User: The target is a DUF1850 domain-containing protein from Rhodobacterales.

Target sequence: MPAATLSVTEVGSGRTLATFDVPDGAGWCVLWHHSVQGFEVADCYENRDGRMVLVRAHLPDFAAGLDHIPGRGRQVSDGQGGYWIEDIDEAVPGDAYVLRPGAGFVDHRIRMGEAEVSLSGQVSRARARVRIALTGD

Starting minibinder sequence: MPAFSNAELVEFLKNGSDRSLLIPFKTPDGELFRRKLSSLGKLEKVTFTEVDKNGKELKVEVEPKKVDEDEVILAVSVDGKPVQELHSHDIFLL

Backbone model:
């Protein structure tokens, strides 16, 4: 089974903010609070045969008009003013992307199992960018 | 919009389409609005009116501050006061 490493590096400095060992089939979530409503939004991914694949998302219910997106998952209410879209199968081009962690209460984080690492709390300056990448071992 | 799917939002903002953006914002006194915008006019500022819970007309402006493959930033102001800076993962393309 191919193992992979999820790495988060700060763009410009090249500093590594986090690494995780991600066995095939293992997953992680990127979480933040929505800048307007404070709702915790999540995009959750899996390592599928060495590829970064979006598999489920947690969205506030004011975005309910987005639940009818062809080819995107099954909507499940969370009972708390939001919903999950489950059974997504969207590969991330290049198994990597760039993100600008939000300041203050937005508080972008990565969670894998019991581990959770702040991205917003680790960047060296306001508006810094990070690259989140899955690479094979 | 997933955090990695910035390209669709960039295409909409630069060229338009028959899709819409759902733009959430709060006024300075905390009232939540959600405005569906079918055009942000090729990176141009869009201005519209909302009516608050007291019947007062509010002038709302949405301005693209940065639009590139790494990120999108939209600035929202109400009656000339900045209220939000929305990033691509806060914005819903319908």
């Amino acid at each position: 089974m191919p193992a992979a490493t999820l790495s988060v590096t700060e763009v410009g400095s090249g500093r590594t903010l986090a690494t995780f060992d991600v066995p095939d089939g293992a997953g992680w979530c990127v979480l933040w609070h929505h800048s307007v409503q404070g709702f915790e939004v999540a995009d959750c991914y899996e390592n599928r045969d060495g590829r970064m694949v979006l598999v489920r998302a947690h969205l506030p219910d004011f975005a309910a008009g987005l639940d009818h997106i062809p080819g995107r998952g099954r909507q499940v209410s969370d009972g708390q003013g939001g919903y999950w879209i489950e059974d997504i199968d969207e590969a991330v081009p290049g198994d990597a992307y760039v993100l600008r962690p939000g300041a203050g209460f937005v508080d972008h984080r990565i969670r894998m199992g019991e581990a959770e690492v702040s991205l917003s709390g680790q960047v060296s300056r306001a508006r810094a960018r990070v690259r989140i990448a899955l690479t094979g071992d | 919009m997933p955090a990695f799917s910035n390209a669709e939002l960039v295409e909409f903002l630069k060229n338009g389409s028959d899709r819409s953006l759902l733009i959430p914002f709060k006024t300075p006194d905390g009232e939540l609005f959600r405005r569906k915008l079918s055009s942000l006019g090729k990176l141009e500022k869009v201005t519209f009116t909302e009516v608050d819970k007291n019947g007062k007309e509010l002038k709302v402006e949405v301005e693209p501050k940065k639009v590139d493959e790494d990120e999108v930033i939209l600035a929202v102001s109400v009656d000339g006061k900045p209220v939000q800076e929305l990033h691509s993962h806060d914005i819903f393309l319908l």

Advisor: All structures and rankings here are predictions of the interface, with no experiment behind them.

User: What happens with P2->L and E85->V in the binder?

Advisor: This variant ranks lower than the starting sequence. Near the N-terminus, L2 rests on target I85, whereas proline only grazed target D43. In strand 6, V85 gives up glutamate's faint contact with target R127. The added hydrophobic contact is evidently not enough, though either change could be responsible.

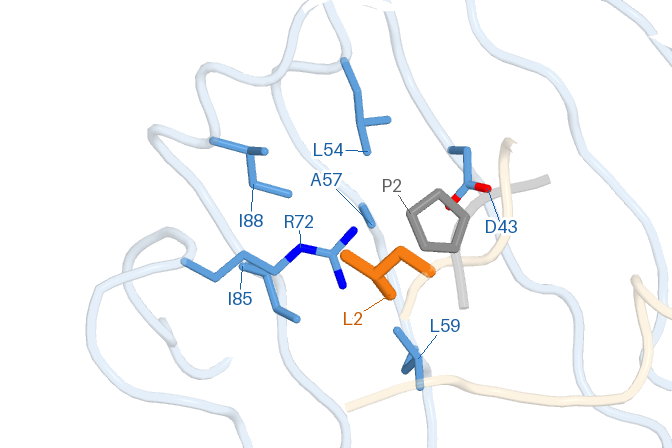
P2->L near target D43 and I85, with the old side chain gray, the new one orange and target residues blue. Dashes in these pictures mark polar contacts in a single prediction; some don't hold up in repeat predictions, and the text doesn't count them.

User: And R34->K with D90->Q?

Advisor: The pair ranks far lower, with no reliable binding pose. In the parent sequence, R34 in strand 2 lies against target F62, while the loop residue D90 hydrogen-bonds to target H34 and S35. Glutamine is longer and uncharged, so it may fit that polar site poorly, but the lysine could also contribute.

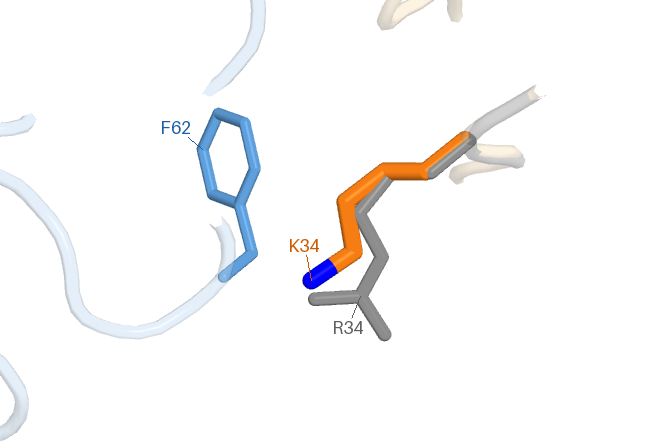
R34->K beside target F62, with the variant overlaid on the earlier pose.

User: How do F25->H and Q84->N fare?

Advisor: They rank lower. Position 25 in strand 1 only brushes target V36 with either ring. In strand 6, Q84 packs against that valine, and the shorter asparagine hardly reaches it, which may account for some of the drop.

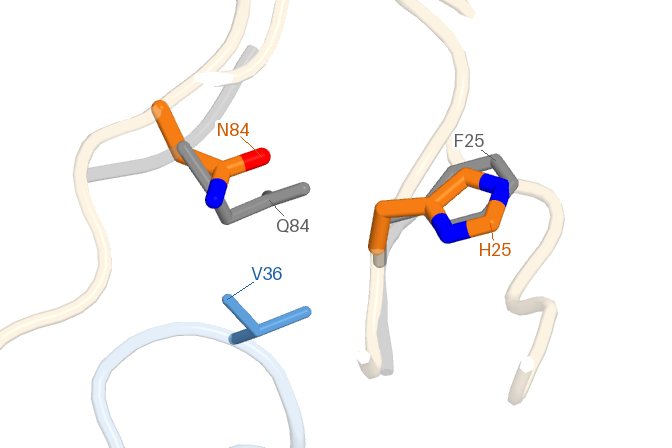
Q84->N and F25->H around target V36.

User: What about F25->I with E85->R?

Advisor: This also ranks lower. Both positions lose their light contacts, with target V36 and R127 respectively, and binder Q84 comes off V36. Binder L22 gains target A63 and binder R34 bonds to the backbone of target D61, without rescuing the variant. A positive charge near R127 may be unwelcome.

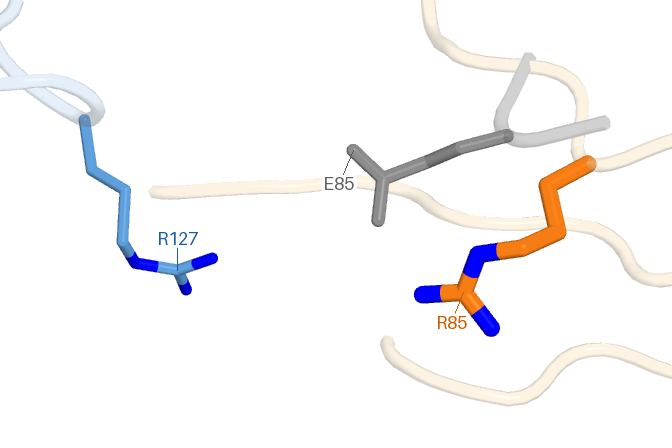
E85->R near target R127.

User: Suppose the changes are F25->Y and E71->I.

Advisor: The ranking stays about the same, so the parent sequence is kept. Y25 skims target V36 as phenylalanine did. In strand 5, I71 loses glutamate's salt bridge to target R100 and leans on target R129. The pose shifts and binder D68 pairs with R129, perhaps replacing the lost charge interaction.

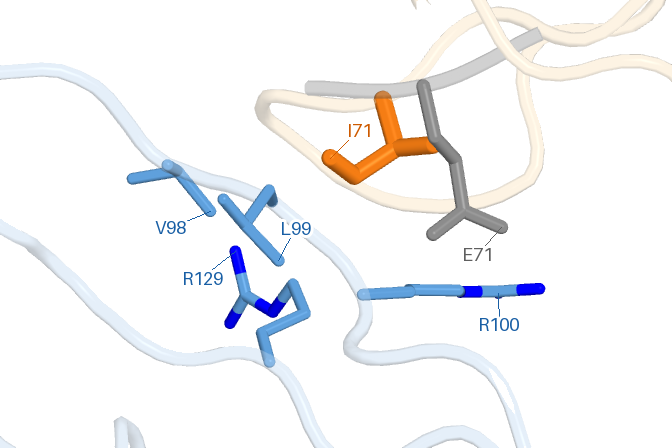
E71->I among target V98, R100 and R129.

User: Next, F25->L and L93->F?

Advisor: That variant ranks lower, and its placement on the target is uncertain. F25 made only marginal contact with target V36, and L93, in the C-terminal loop, had no consistent partner, so the contacts don't explain the result.

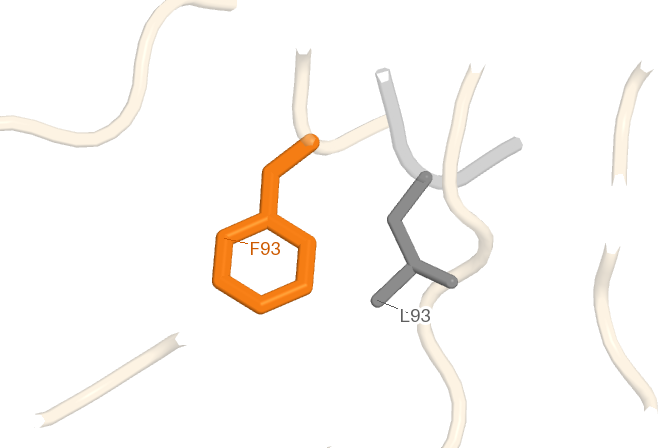
L93->F, with no target residue near enough to draw.

User: What do H89->N and L93->V do?

Advisor: Together they rank far lower, and no dependable pose emerges. The binder's loop residue H89 sits against target W32 and H108. Asparagine is polar too, but has no ring to lay against them. That is a plausible cause, although the change at 93 is not excluded.

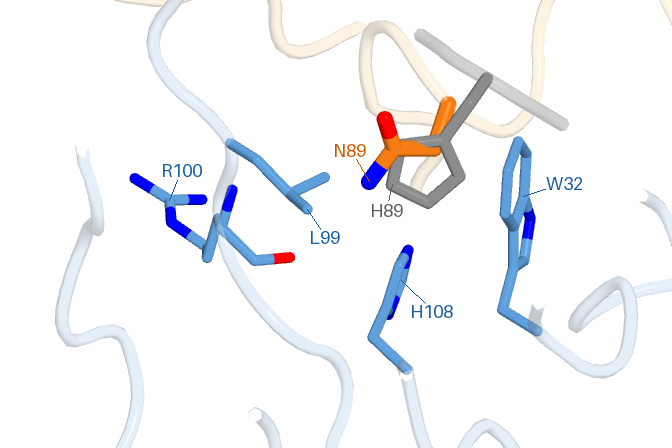
H89->N near target W32, R100 and H108.

User: How about K66->E and L86->I?

Advisor: The result ranks lower. In strand 4, E66 replaces a like-charge encounter with target R100 by salt bridges to R100 and R127, and I86 in strand 6 settles onto target V36. However, binder P24, D90 and F92 all lose interactions with target H34. Better charge pairing seems not to compensate for loosening that patch.

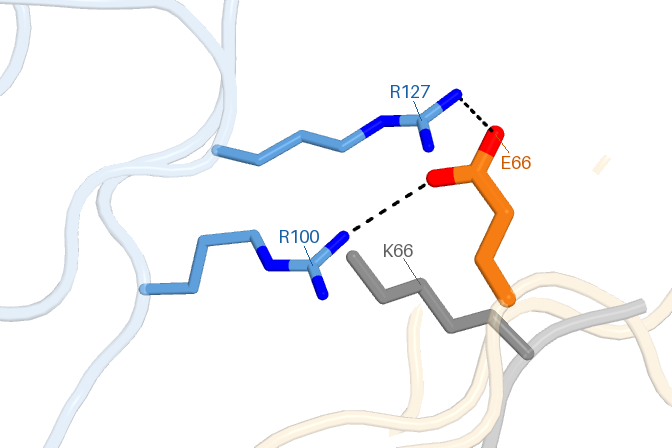
K66->E beside target R100 and R127, with the old binder overlaid on the new pose.

User: And E71->Y with D90->H?

Advisor: These rank far lower, leaving no trustworthy pose. They replace the acid that pairs with target R100 and the one that bonds to target H34 and S35. Since an earlier variant tolerated losing E71, suspicion falls more on D90, though tyrosine's bulk may matter.

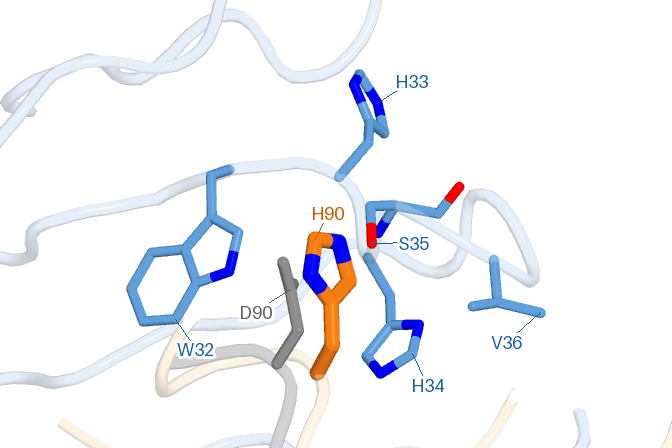
D90->H by target W32, H34 and S35, with the variant superimposed on the earlier pose.

User: What follows from K26->E and E85->D?

Advisor: The variant ranks about level with the parent sequence and is not carried forward. In strand 1, E26 loses lysine's hydrogen bond to the backbone of target V36 and most of its packing there. D85 stays acidic but no longer reaches target R127. Neither interaction looks essential.

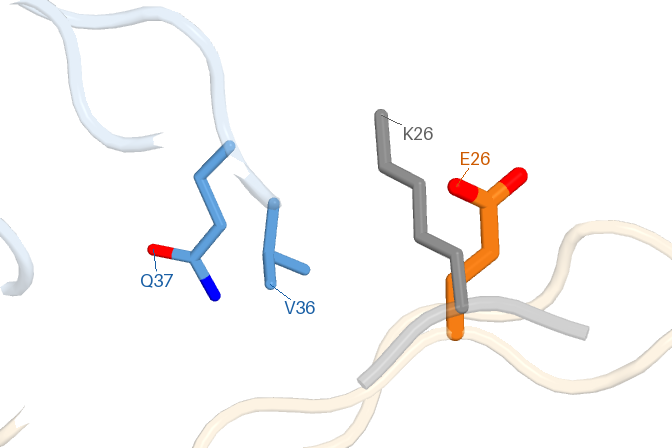
K26->E next to target V36 and Q37.

User: What about L22->E and H87->G?

Advisor: This combination ranks lower. L22 in strand 1 covers target F62, whereas glutamate leaves that ring and only grazes target Q37, A64 and G65. A charge probably suits this hydrophobic spot poorly. H87 had no stable target contact, but glycine could loosen strand 6.

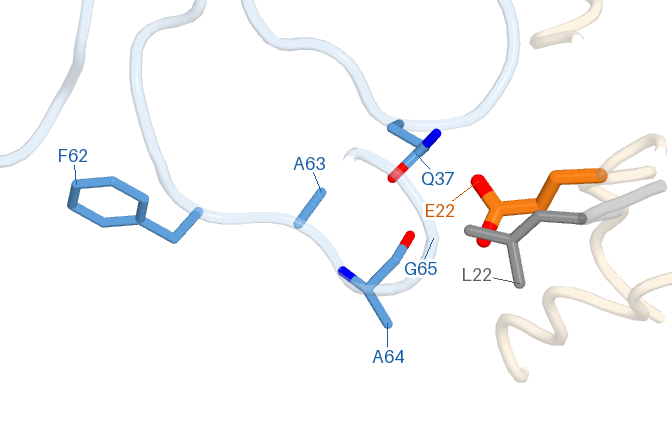
L22->E near target Q37, F62 and A63.

User: How do F4->M and I73->D turn out?

Advisor: The ranking is essentially unchanged, and the parent sequence stays. M4 abandons the patch of target Y45, L54, V92 and Y97 that phenylalanine occupied. In strand 5, D73 forms salt bridges with target R100 and R127, where isoleucine scarcely met R127. The gain and loss may cancel.

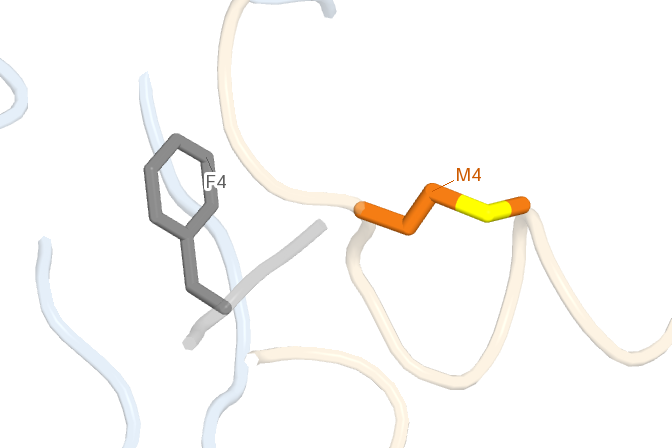
F4->M, with the old binder overlaid on the new pose and no target residue close enough to show.

User: And E85->I with D90->R?

Advisor: This one ranks far lower and has no convincing pose. E85 had only a slight contact with target R127 to lose. At 90, a long positive side chain replaces the compact acid bonded to target H34 and S35, which seems the likelier problem.

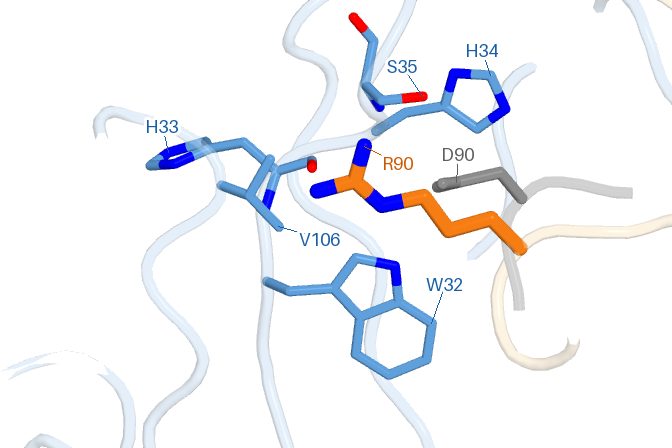
D90->R near target W32, H34 and S35, with the variant placed on the earlier pose.

User: What do L22->M and I73->V give?

Advisor: This variant ranks higher and becomes the parent sequence. Neither new side chain holds a steady target contact: M22 leaves target F62, and V73 loses isoleucine's glancing touch on target R127. Instead, binder H87 now packs against R127 and hydrogen-bonds to it. The smaller valine may make room for this, but the changes are not tested separately.

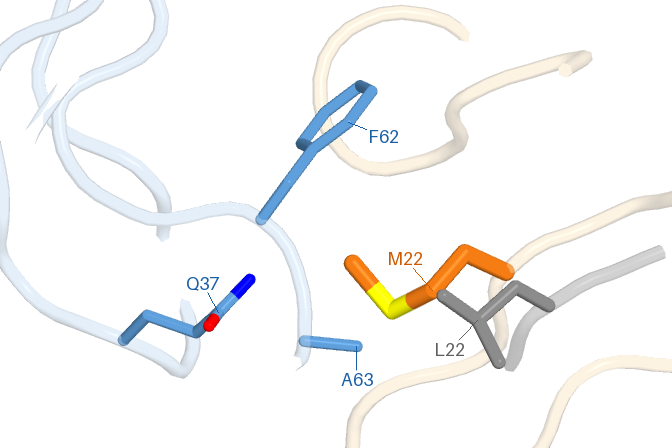
L22->M near target Q37, F62 and A63.

User: From there, what about P2->F and D90->E?

Advisor: They rank lower than the new parent sequence. P2 was resting on target D43, and F2 only skims target W32, D43 and A57. E90 preserves the hydrogen bonds to target H34 and S35, suggesting that an acid fits here. Elsewhere, binder L32, D70 and H89 lose packing on target Q37, V98 and V106 respectively, which cannot be pinned on either change.

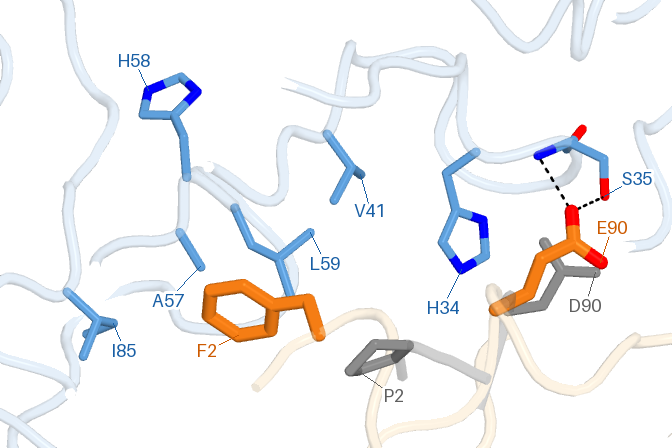
P2->F and D90->E with target H34, S35, A57 and I85, the old binder overlaid on the new pose.

User: And R34->V with D90->S?

Advisor: The ranking falls far lower, with no well-defined pose. In this parent sequence, binder R34 hydrogen-bonds to target Q37 and touches target A63, which valine is poorly equipped to do. Serine at 90 is small and polar but uncharged, so size alone may not satisfy target H34 and S35.

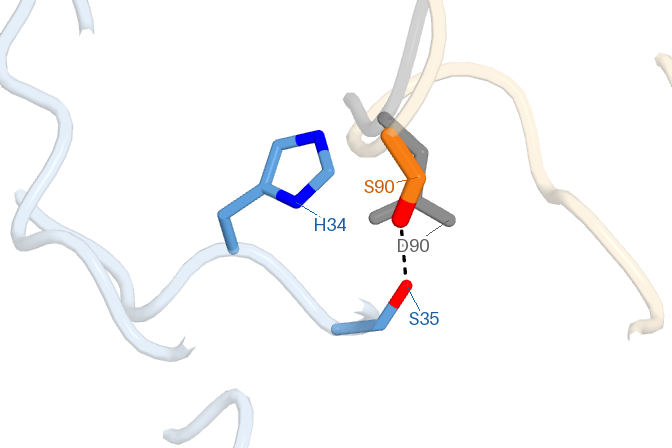
D90->S beside target H34 and S35.

User: How do K26->H and L32->I compare?

Advisor: They rank far lower. H26 loses the backbone hydrogen bond to target V36, and I32 in strand 2 makes only glancing contact with target Q37, where leucine packed. Binder H87 also lets go of target R127, and binder D70 loses a salt bridge to target R100. The bond from K26 was dispensable earlier, so these wider losses may matter more.

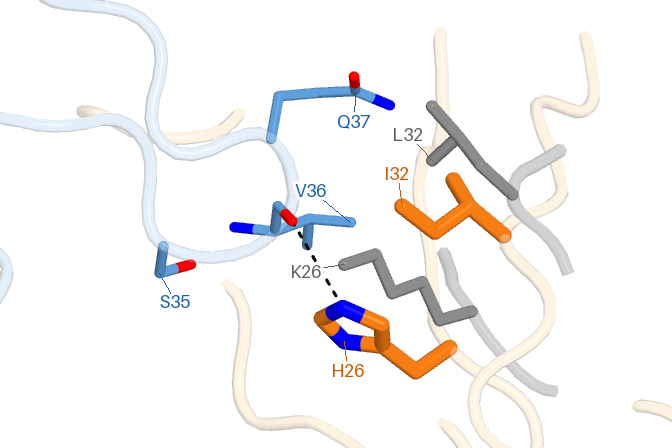
L32->I and K26->H near target S35, V36 and Q37.

User: What happens with A3->Y and E8->D?

Advisor: This variant ranks higher and takes over as the parent sequence. In the N-terminal loop, A3 touched target Y97 and L99. Y3 instead nestles among target L54, A57, L59, I85 and I88, and hydrogen-bonds with target D43 and R72. The tail rearranges, with binder M1 bonding to target Y45, P2 meeting target Y97, and F4 moving to target L59. Position 8 in helix 1 has no steady target contact before or after, so the tyrosine, a large ring in a hydrophobic pocket, is the likelier contributor.

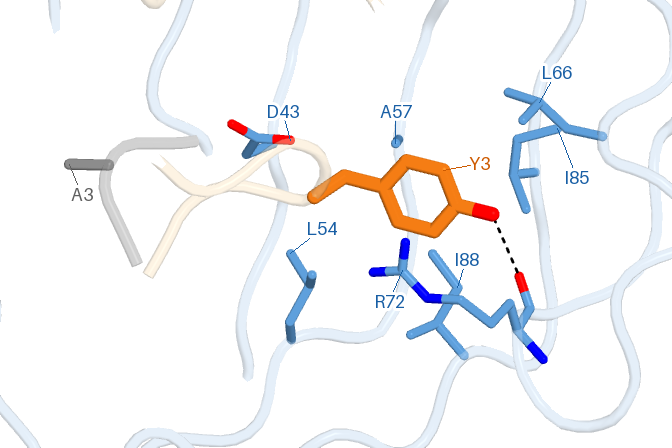
A3->Y among target D43, L54, A57, R72, I85 and I88, with the old binder overlaid on the new pose.

User: And D70->E with H89->Y?

Advisor: The two rank about even with the parent sequence, which is retained. The longer loop residue E70 reaches target R100 for a salt bridge and a backbone hydrogen bond. Y89 keeps histidine's contacts with target W32, V106 and H108 and adds target G102, consistent with this site accepting a ring. Lost packing by binder Y3 on target L59 and binder M22 on target F62 may offset the gains.

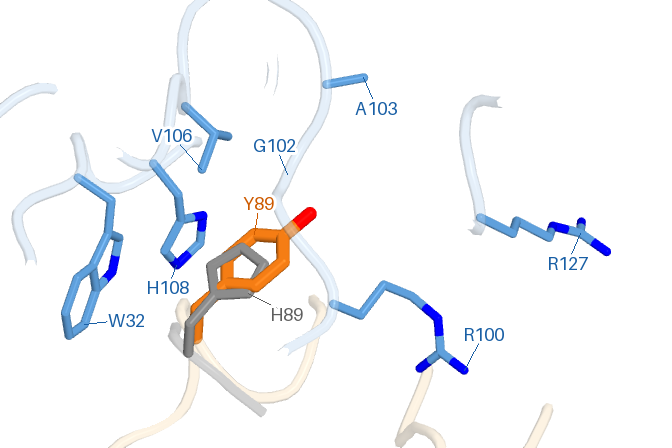
H89->Y among target W32, G102, V106 and H108.

User: Which design comes out best overall?

Advisor: The one carrying A3->Y, E8->D, L22->M and I73->V. It ranks far higher than the start, and its interface is predicted with confidence.

Final sequence: MPYFSNADLVEFLKNGSDRSLMIPFKTPDGELFRRKLSSLGKLEKVTFTEVDKNGKELKVEVEPKKVDEDEVVLAVSVDGKPVQELHSHDIFLL

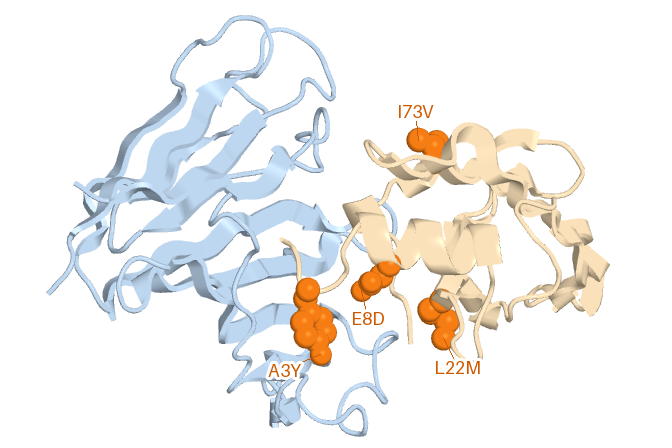
The final complex, with the target pale blue, the binder pale orange and side chains that differ from the start as orange spheres.

User: What does this target want from a binder?

Advisor: The predictions favor an aspartate at binder position 90, hydrogen-bonded to target H34 and S35. Every variant without an acid there loses its pose, while glutamate keeps the bonds in a lower-ranking variant. Next door, they favor a ring at 89, histidine or tyrosine, against target W32, V106 and H108, and at the N-terminus a tyrosine at 3 in the pocket around target L54, A57, I85 and I88.

The modelled interface also uses nonpolar side chains at binder 22, 24 and 92 around target F62, with binder L32 on target Q37, binder Q84 on target V36 and binder H87 on target R127. Extra salt bridges to target R100 and R127 bring no net gain in these variants.

The predictions argue against neutral or positive residues at binder 90, a charge at 22, nonaromatic residues at 25, and any change that loosens contact with target H34. Because the changes all come in pairs, each single-position preference remains an inference.